# Side-chain swaps in a minibinder against an Immunity protein 35 domain

The site posed a mixed chemical problem: a binder had to cover aromatic rings and prolines while also satisfying nearby charged side chains and the backbone groups of several loops. The target was an Immunity protein 35 domain-containing protein from Micromonosporaceae, and the binder was a 93-residue minibinder. All structures and changes in binding were computed, and none was confirmed by measurement.

Target sequence: MDLTEARTLAEAKLRELETPDAPLQLNDQYATEIPWAWYFPFNTARYFETRQFSDSAPSGPIVVNKDGSDIWVAGSAAPLERWLNQYAEEHGYPLVPLPPTRSAF

Starting binder: SSYFYYFFSGSVELEEAKDVANMLEQAANKIDDEDLKKEALEIVEEGRKGKPGIKEKLRELAYRLAENLKPKTDIEKRKKDALYGLSEFLSEN

The predicted pose of the binder on its target:
């Protein structure tokens, strides 16, 4: 499954998640490929206009399995790779390497 | 830092210390405990000034704010989770 197909499925999932009072938007510039999935960060359209946390509905990204077996939303209470690796372990996918760490300050 | 906090990656963009301070300030404004709120806003201001060593104070603050939120909606639960996630992100040195 390539990026174009995965994005189409992620948009469909996004429409299922949103409500009229909380329109959602993919953050396409951070769409990411791993060996077994594509993942698509998203938030409210208002958050992307204001960048205020008060306007946010924080979430992990929409994850689209390349084999078409699932479309799911990762958790947000821990780093993304922890959620991806928990899923990978449960479903027999390769583990995702942790990214290099740099201080935010 | 140019690194993106990606477990809510692209959904809440935290590229600089001011972004972390802004997030924590908005969370602190929802806290009922006035003593914690006052302490939080002081730490937030230190974070905006970029003082050396403030990262650990911000990490602890994120955790304390998450512990003190009482979510009643799914969005509020997500914000509480995001604060826990920020604390985990800042624990990296």
């Amino acid at each position: 499954m390539d990026l174009t197909e995965a994005r189409t499925l992620a948009e469909a999932k996004l429409r299922e998640l949103e409500t009229p009072d909380a329109p959602l938007q993919l953050n396409d510039q951070y769409a990411t490929e791993i060996p077994w999935a594509w993942y698509f960060p998203f938030n409210t359209a208002r958050y992307f206009e204001t960048r205020q946390f008060s306007d946010s509905a924080p979430s992990g990204p929409i994850v689209v399995n390349k084999d078409g077996s699932d479309i799911w939303v990762a958790g947000s209470a821990a780093p993304l790779e922890r959620w991806l690796n928990q899923y990978a372990e449960e479903h027999g996918y390769p583990l995702v390497p942790l990214p290099p760490t740099r201080s935010a300050f | 830092s140019s690194y993106f906090y990606y477990f809510f990656s692209g959904s809440v963009e935290l590229e600089e210390a001011k972004d972390v301070a802004n997030m924590l300030e908005q969370a602190a404004n929802k806290i009922d405990d006035e003593d914690l709120k006052k302490e939080a806003l002081e730490i937030v201001e230190e974070g905006r000034k970029g003082k050396p060593g403030i990262k650990e104070k911000l990490r602890e603050l994120a955790y304390r704010l998450a512990e003190n939120l009482k979510p009643k909606t799914d969005i509020e639960k997500r914000k509480k989770d995001a604060l826990y996630g920020l604390s985990e992100f800042l624990s990296e040195n």

Each trial modified the parent sequence, meaning the best design up to that point. Residues belong to the binder unless labelled as the target's.

## Trial 1: K55→F and L90→F

The binder was altered by K55→F and L90→F, and its predicted grip loosened. K55 in helix 3 and L90 in helix 4 had both rested against target F105. F55 kept that contact and reached target A104, but F90 and the unchanged L58 lost hold of the ring, perhaps through crowding.

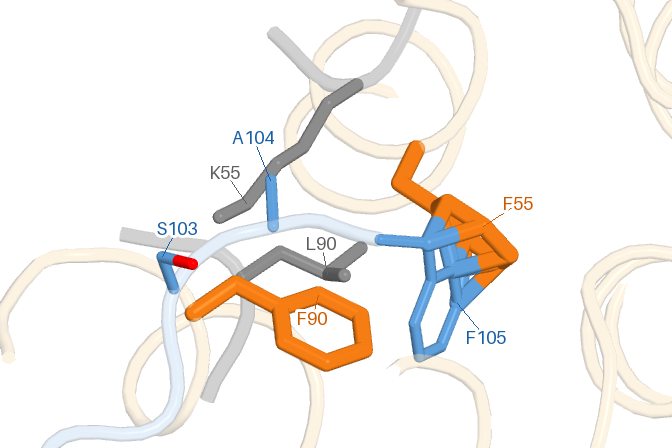
K55→F and L90→F near target A104 and F105, with old side chains gray, new ones orange and target residues blue. Only one of the repeated predictions is pictured each time, with dashes for its possible hydrogen bonds; a bond that most other predictions lack is treated as absent in the text.

## Trial 2: V12→I and L58→I

The predicted effect of V12→I and L58→I on binding was a large reduction. V12 in strand 2 had lain against target F53 and P58, and L58 in helix 3 against target F105. The variant could not be placed reliably, leaving the loss unexplained.

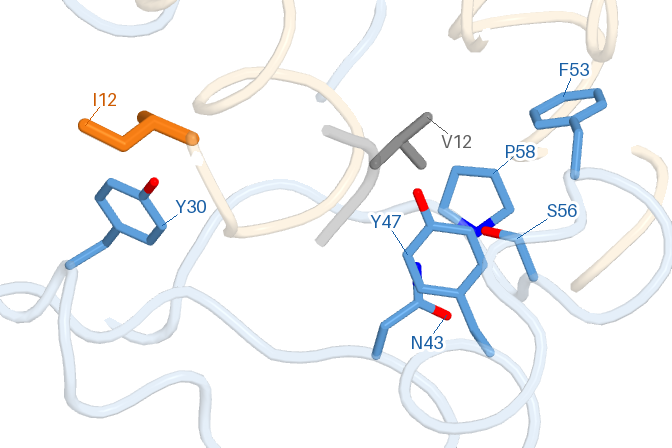
V12→I, overlaid on the parent's pose, near target Y47, F53 and P58.

## Trial 3: Y3→F, V12→I and E16→S

Grafting Y3→F, V12→I and E16→S onto the parent sequence improved its modelled grip, and all three were carried forward. The larger I12 still met target F53 and P58. In the loops, F3 only brushed target R102 and now A104, while position 16 remained without a stable contact. These small differences did not explain the gain, but the tolerance of I12 pointed to L58→I as the likelier liability in trial 2.

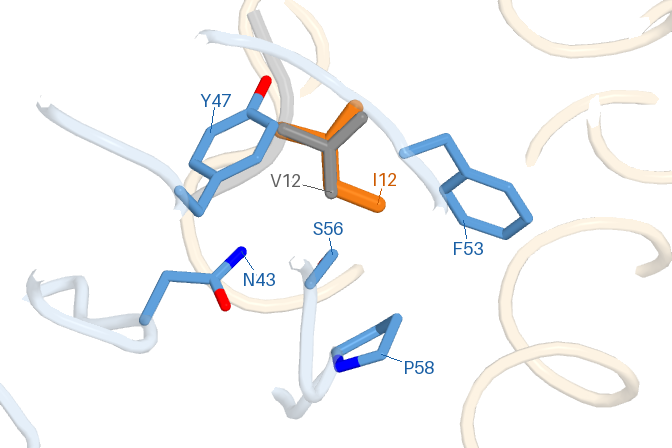
V12→I near target Y47, F53, S56 and P58.

## Trial 4: I75→W, D81→K and Y84→Q

With the parent sequence as the baseline, I75→W, D81→K and Y84→Q in helix 4 sharply lowered predicted affinity. I75 had contacted target A57, and D81 had met target A77, which Y84 grazed. No dependable binding arrangement emerged, so added bulk and charge reversal remained only possible causes.

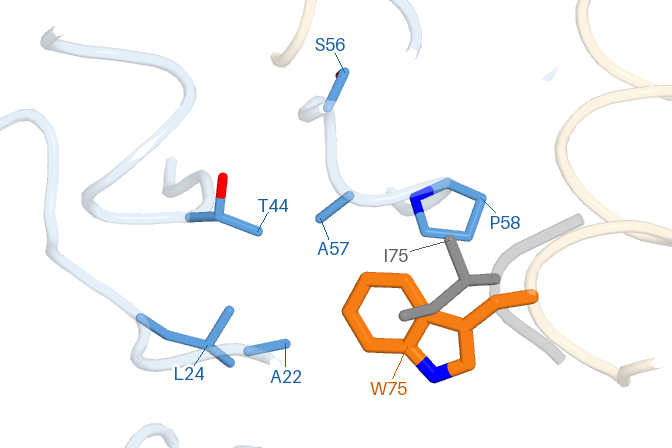
I75→W near target S56, A57 and P58.

## Trial 5: F7→Y, S11→K and E13→S

The swaps F7→Y, S11→K and E13→S greatly loosened the predicted grip. F7 in strand 1 had lacked a stable partner, and loop residue S11 had hydrogen-bonded to the backbone of target F42. E13 in strand 2 had hydrogen-bonded to target N27 and Y47 and formed a salt bridge with target R51. Serine could not replace that charge, a plausible cost, although the variant's placement was uncertain.

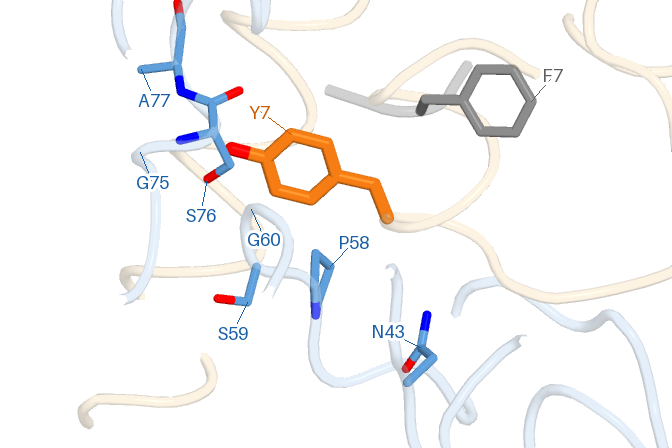
F7→Y, overlaid on the parent's pose, near target S59, S76 and A77.

## Trial 6: S2→L, S11→L and E13→Y

The computed effect of S2→L, S11→L and E13→Y was a large reduction in binding. Loop residue L2 merely brushed target Y30. L11 and Y13 traded their predecessors' polar bonds for glancing contacts around target Y47, and I12 lost target P58. The added hydrophobic surface apparently could not compensate.

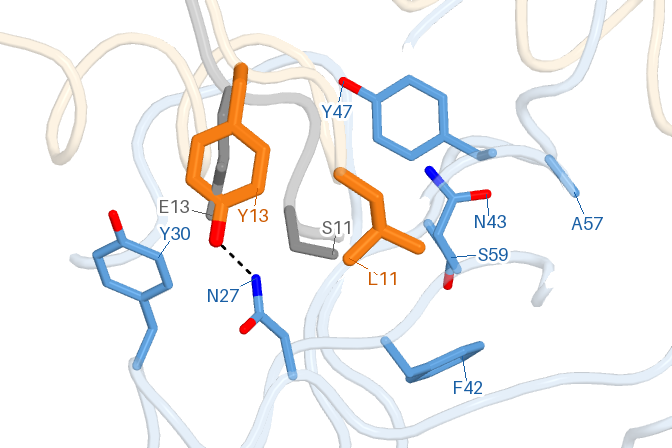
S11→L and E13→Y near target N27, Y30, F42 and Y47.

## Trial 7: I12→F and E88→D

Introducing I12→F and E88→D loosened the modelled grip. F12 added contacts with target Y47 and S56, but neighbouring E13 lost its hydrogen bonds to target N27 and Y47, suggesting that the ring displaced the strand. In helix 4, the shorter D88 gave up a salt bridge to target R82. Either swap could have been responsible.

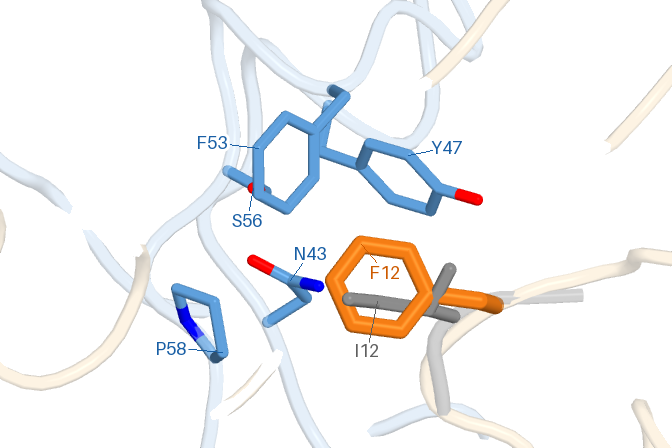
I12→F near target Y47, F53, S56 and P58.

## Trial 8: S9→V, S11→G and E60→K

Relative to the parent sequence, S9→V, S11→G and E60→K raised predicted affinity, and all were kept. Where S11 had bonded to target F42, the backbone of G11 hydrogen-bonded to target N43 and to the backbone of target S59. Lacking a side chain, glycine may have let the loop settle closer. Elsewhere, R78 gained a hydrogen bond to the backbone of target A57, and I12 gained target Y47 but lost target P58. Positions 9 (strand 1) and 60 (helix 3) made no stable contact before or after, though indirect contributions were possible.

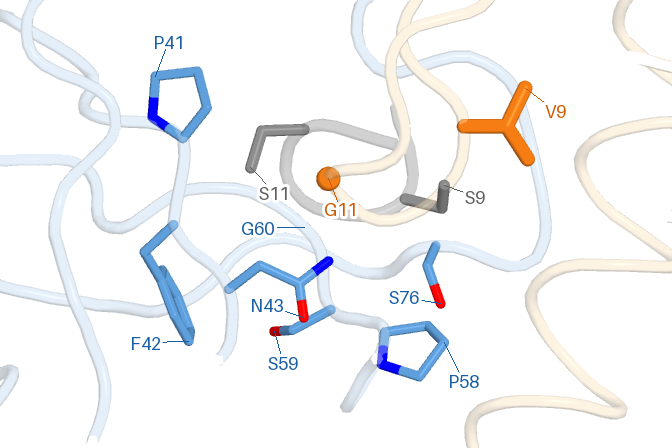
S11→G and S9→V near target F42, N43 and S59.

## Trial 9: I12→V and E13→P

Strand 2 was altered by I12→V and E13→P, and the predicted grip became far looser. V12 left the patch formed by target Y47, F53 and S56, and P13 retained only the contact with target Y30. The binder shifted, and Q26 lost hydrogen bonds to target Q52 and S54. Since valine had fitted in the starting design, the likelier cause was proline, which has neither a charge nor a backbone NH.

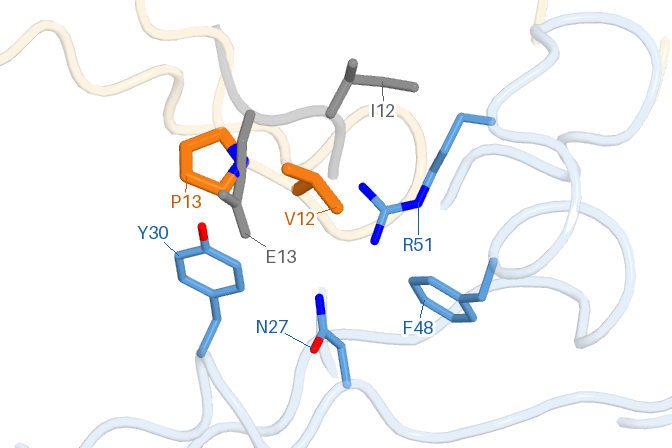
I12→V and E13→P near target N27, Y30, F48 and R51, with the old binder overlaid on the new pose.

## Trial 10: F3→Q and G85→A

The effect of F3→Q and G85→A was a large reduction in predicted binding. Position 3 still only skimmed target R102. In helix 4, A85 pressed against target A77 and A78, which glycine had just grazed, while E13 lost its bond to target Y47 and R78 its hold on target A57. The added methyl group may have wedged the surfaces apart.

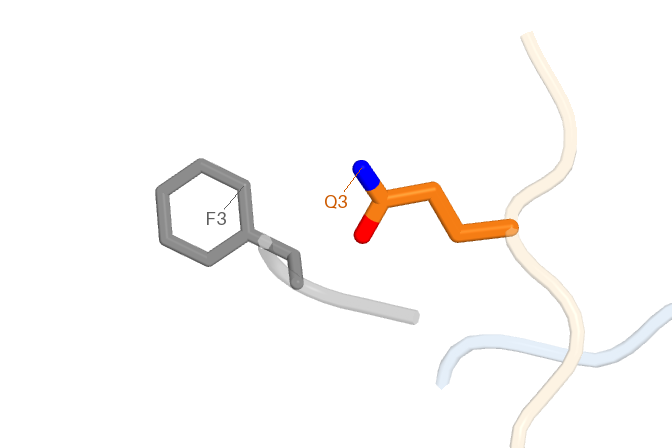
F3→Q, with the old binder overlaid on the new pose and no target residue close enough to draw.

## Trial 11: E13→S, Q26→E and R78→K

Grafting E13→S, Q26→E and R78→K onto the parent sequence severely loosened its computed grip. Besides removing the E13 carboxylate, the swaps altered two hydrogen-bonding residues: Q26 in helix 1 had bonded to target Q52, F53 and S54, and R78 in helix 4 to the backbone of target A57 and P58. Glutamate lacks glutamine's donor group, and lysine lacks arginine's forked head. Without a trustworthy model of the complex, these possible costs could not be separated.

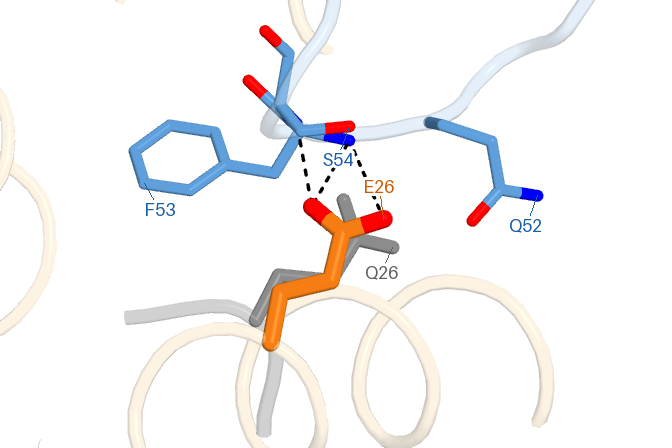
Q26→E near target Q52, F53 and S54.

## Trial 12: E15→M and L90→H

Against the parent sequence, E15→M and L90→H greatly lowered expected affinity. Loop residue E15 had only brushed target A104, whereas L90 had lain against target F105. The more polar histidine may have suited that ring poorly, but the variant had no reliable placement to show it.

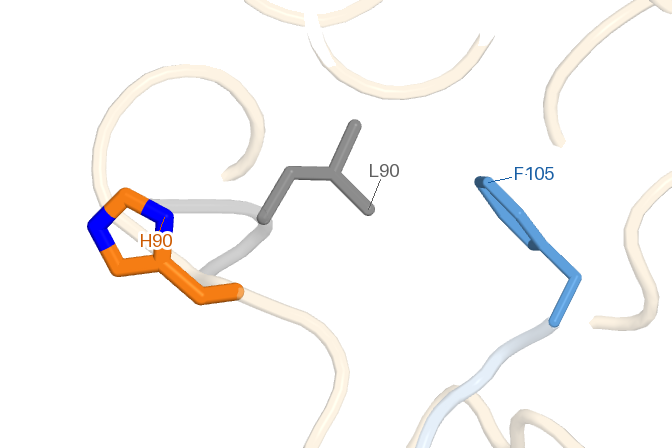
L90→H, overlaid on the parent's pose, beside target F105.

## Trial 13: G11→Q, K55→L and E92→F

The binder received G11→Q, K55→L and E92→F, and its predicted grip weakened sharply. Q11 lay against target P41 and F42 without glycine's backbone bonds. L55 contacted target A104 and F105, but V20, L58 and L90 all lost that ring. F92 in helix 4 made only glancing contacts. Disruption at either the loop or the ring could have explained the decline.

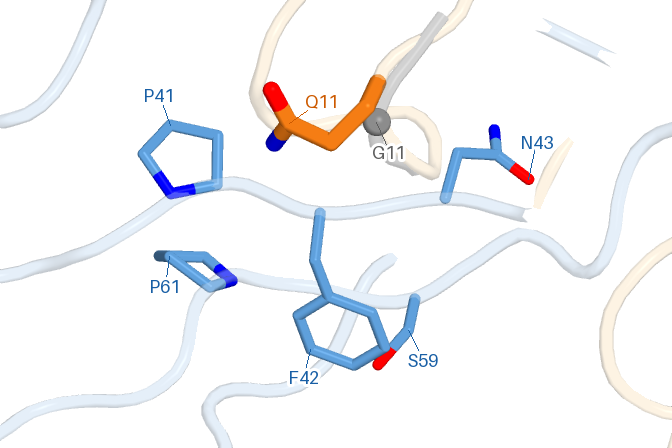
G11→Q near target P41, F42, N43 and S59.

## Trial 14: F8→I and F89→T

The predicted effect of F8→I and F89→T on binding was an improvement, and both entered the parent sequence. In strand 1, I8 kept the contact with target Y30 and added target P41, perhaps helped by isoleucine's preference for strands. In helix 4, T89 gave up target A104 and only grazed target P79, while L58 lost target F105. The contacts pointed toward I8, but neither swap was tested alone.

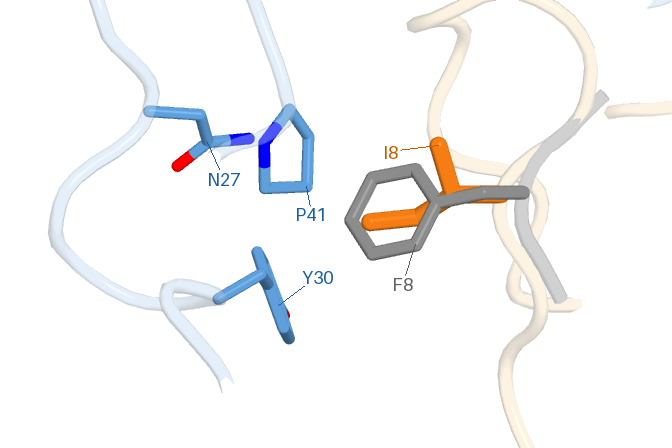
F8→I near target N27, Y30 and P41.

## Trial 15: F7→D, A82→T and E92→S

Adding F7→D, A82→T and E92→S left the modelled grip about the same, and they were not kept. D7 formed a salt bridge with target R102, and T82 in helix 4 stayed against target P58 while hydrogen-bonding to target S76. S92 shed only faint contacts. Losses at I12, R78 and K79 may have offset the new bonds.

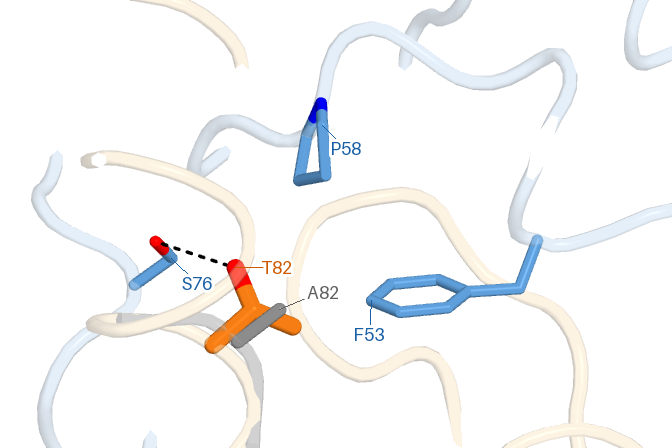
A82→T near target F53, P58 and S76.

## Trial 16: Y5→W, I75→S and K79→V

With the parent sequence as the baseline, Y5→W, I75→S and K79→V steeply lowered predicted affinity. Loop residue Y5 had been peripheral. In helix 4, I75 had covered target A57, while K79 had stretched along target F53 and P58 and hydrogen-bonded to the backbone of target S54. Shorter side chains probably sacrificed this coverage, although the modelled complex was too uncertain to tell.

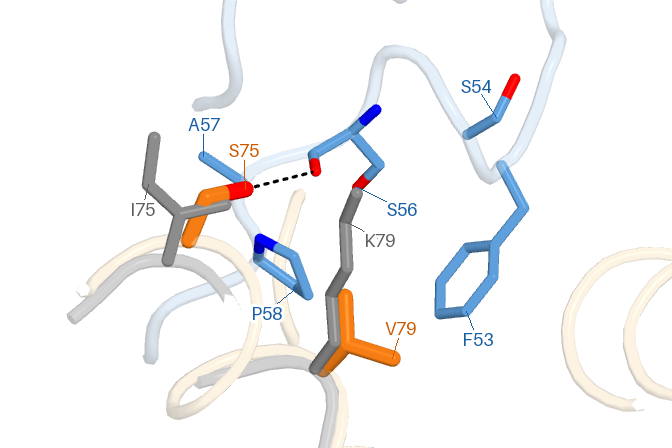
K79→V and I75→S near target F53, S54, A57 and P58.

## Trial 17: Y5→F and Y6→E

The N-terminal loop was altered by Y5→F and Y6→E, and the predicted grip stayed roughly as it was. F5 lost faint contacts around target R102, and E6 remained against target Y30 while adding a hydrogen bond to it. Competition from water may have limited that bond's value. The parent sequence was retained.

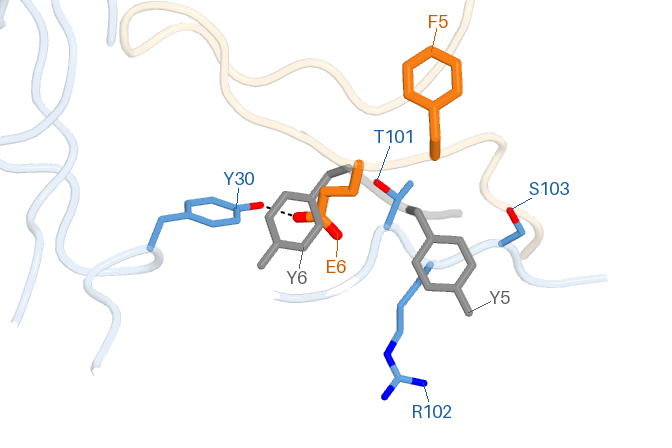
Y6→E and Y5→F near target Y30 and R102.

## The accumulated swaps

The best design came from trial 14 and carried Y3→F, F8→I, S9→V, S11→G, V12→I, E16→S, E60→K and F89→T. It was predicted to bind far better than the starting design, with a confidently modelled interface.

Final binder: SSFFYYFIVGGIELESAKDVANMLEQAANKIDDEDLKKEALEIVEEGRKGKPGIKEKLRKLAYRLAENLKPKTDIEKRKKDALYGLSETLSEN

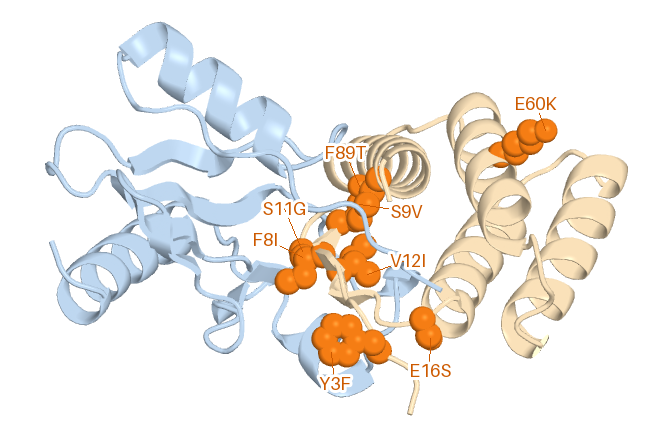
The final complex, with the target pale blue, the binder pale orange and side chains that differ from the start as orange spheres.

Because swaps were always tested in groups, the preferences at single positions were inferences. The predictions favored a closely fitted strand and loop segment: isoleucine at 8 against target Y30 and P41, glycine at 11 for backbone bonds to target N43 and S59, a branched aliphatic residue at 12 against target F53, and glutamate at 13 for target N27 and R51.

On the helices, they favored Q26, R78 and K79 as hydrogen-bond partners for the target backbone between F53 and P58, with I75 covering target A57. They also favored glycine at 85, the reach of glutamate at 88 for target R82, and leucine at 90 against target F105.

The predictions disfavored variants that put large residues at 11, a ring at 12 or 90, or isoleucine at 58, as well as those that replaced E13 or shortened I75 and K79. New contacts generally brought no predicted benefit when they came at the expense of this hydrogen-bond network.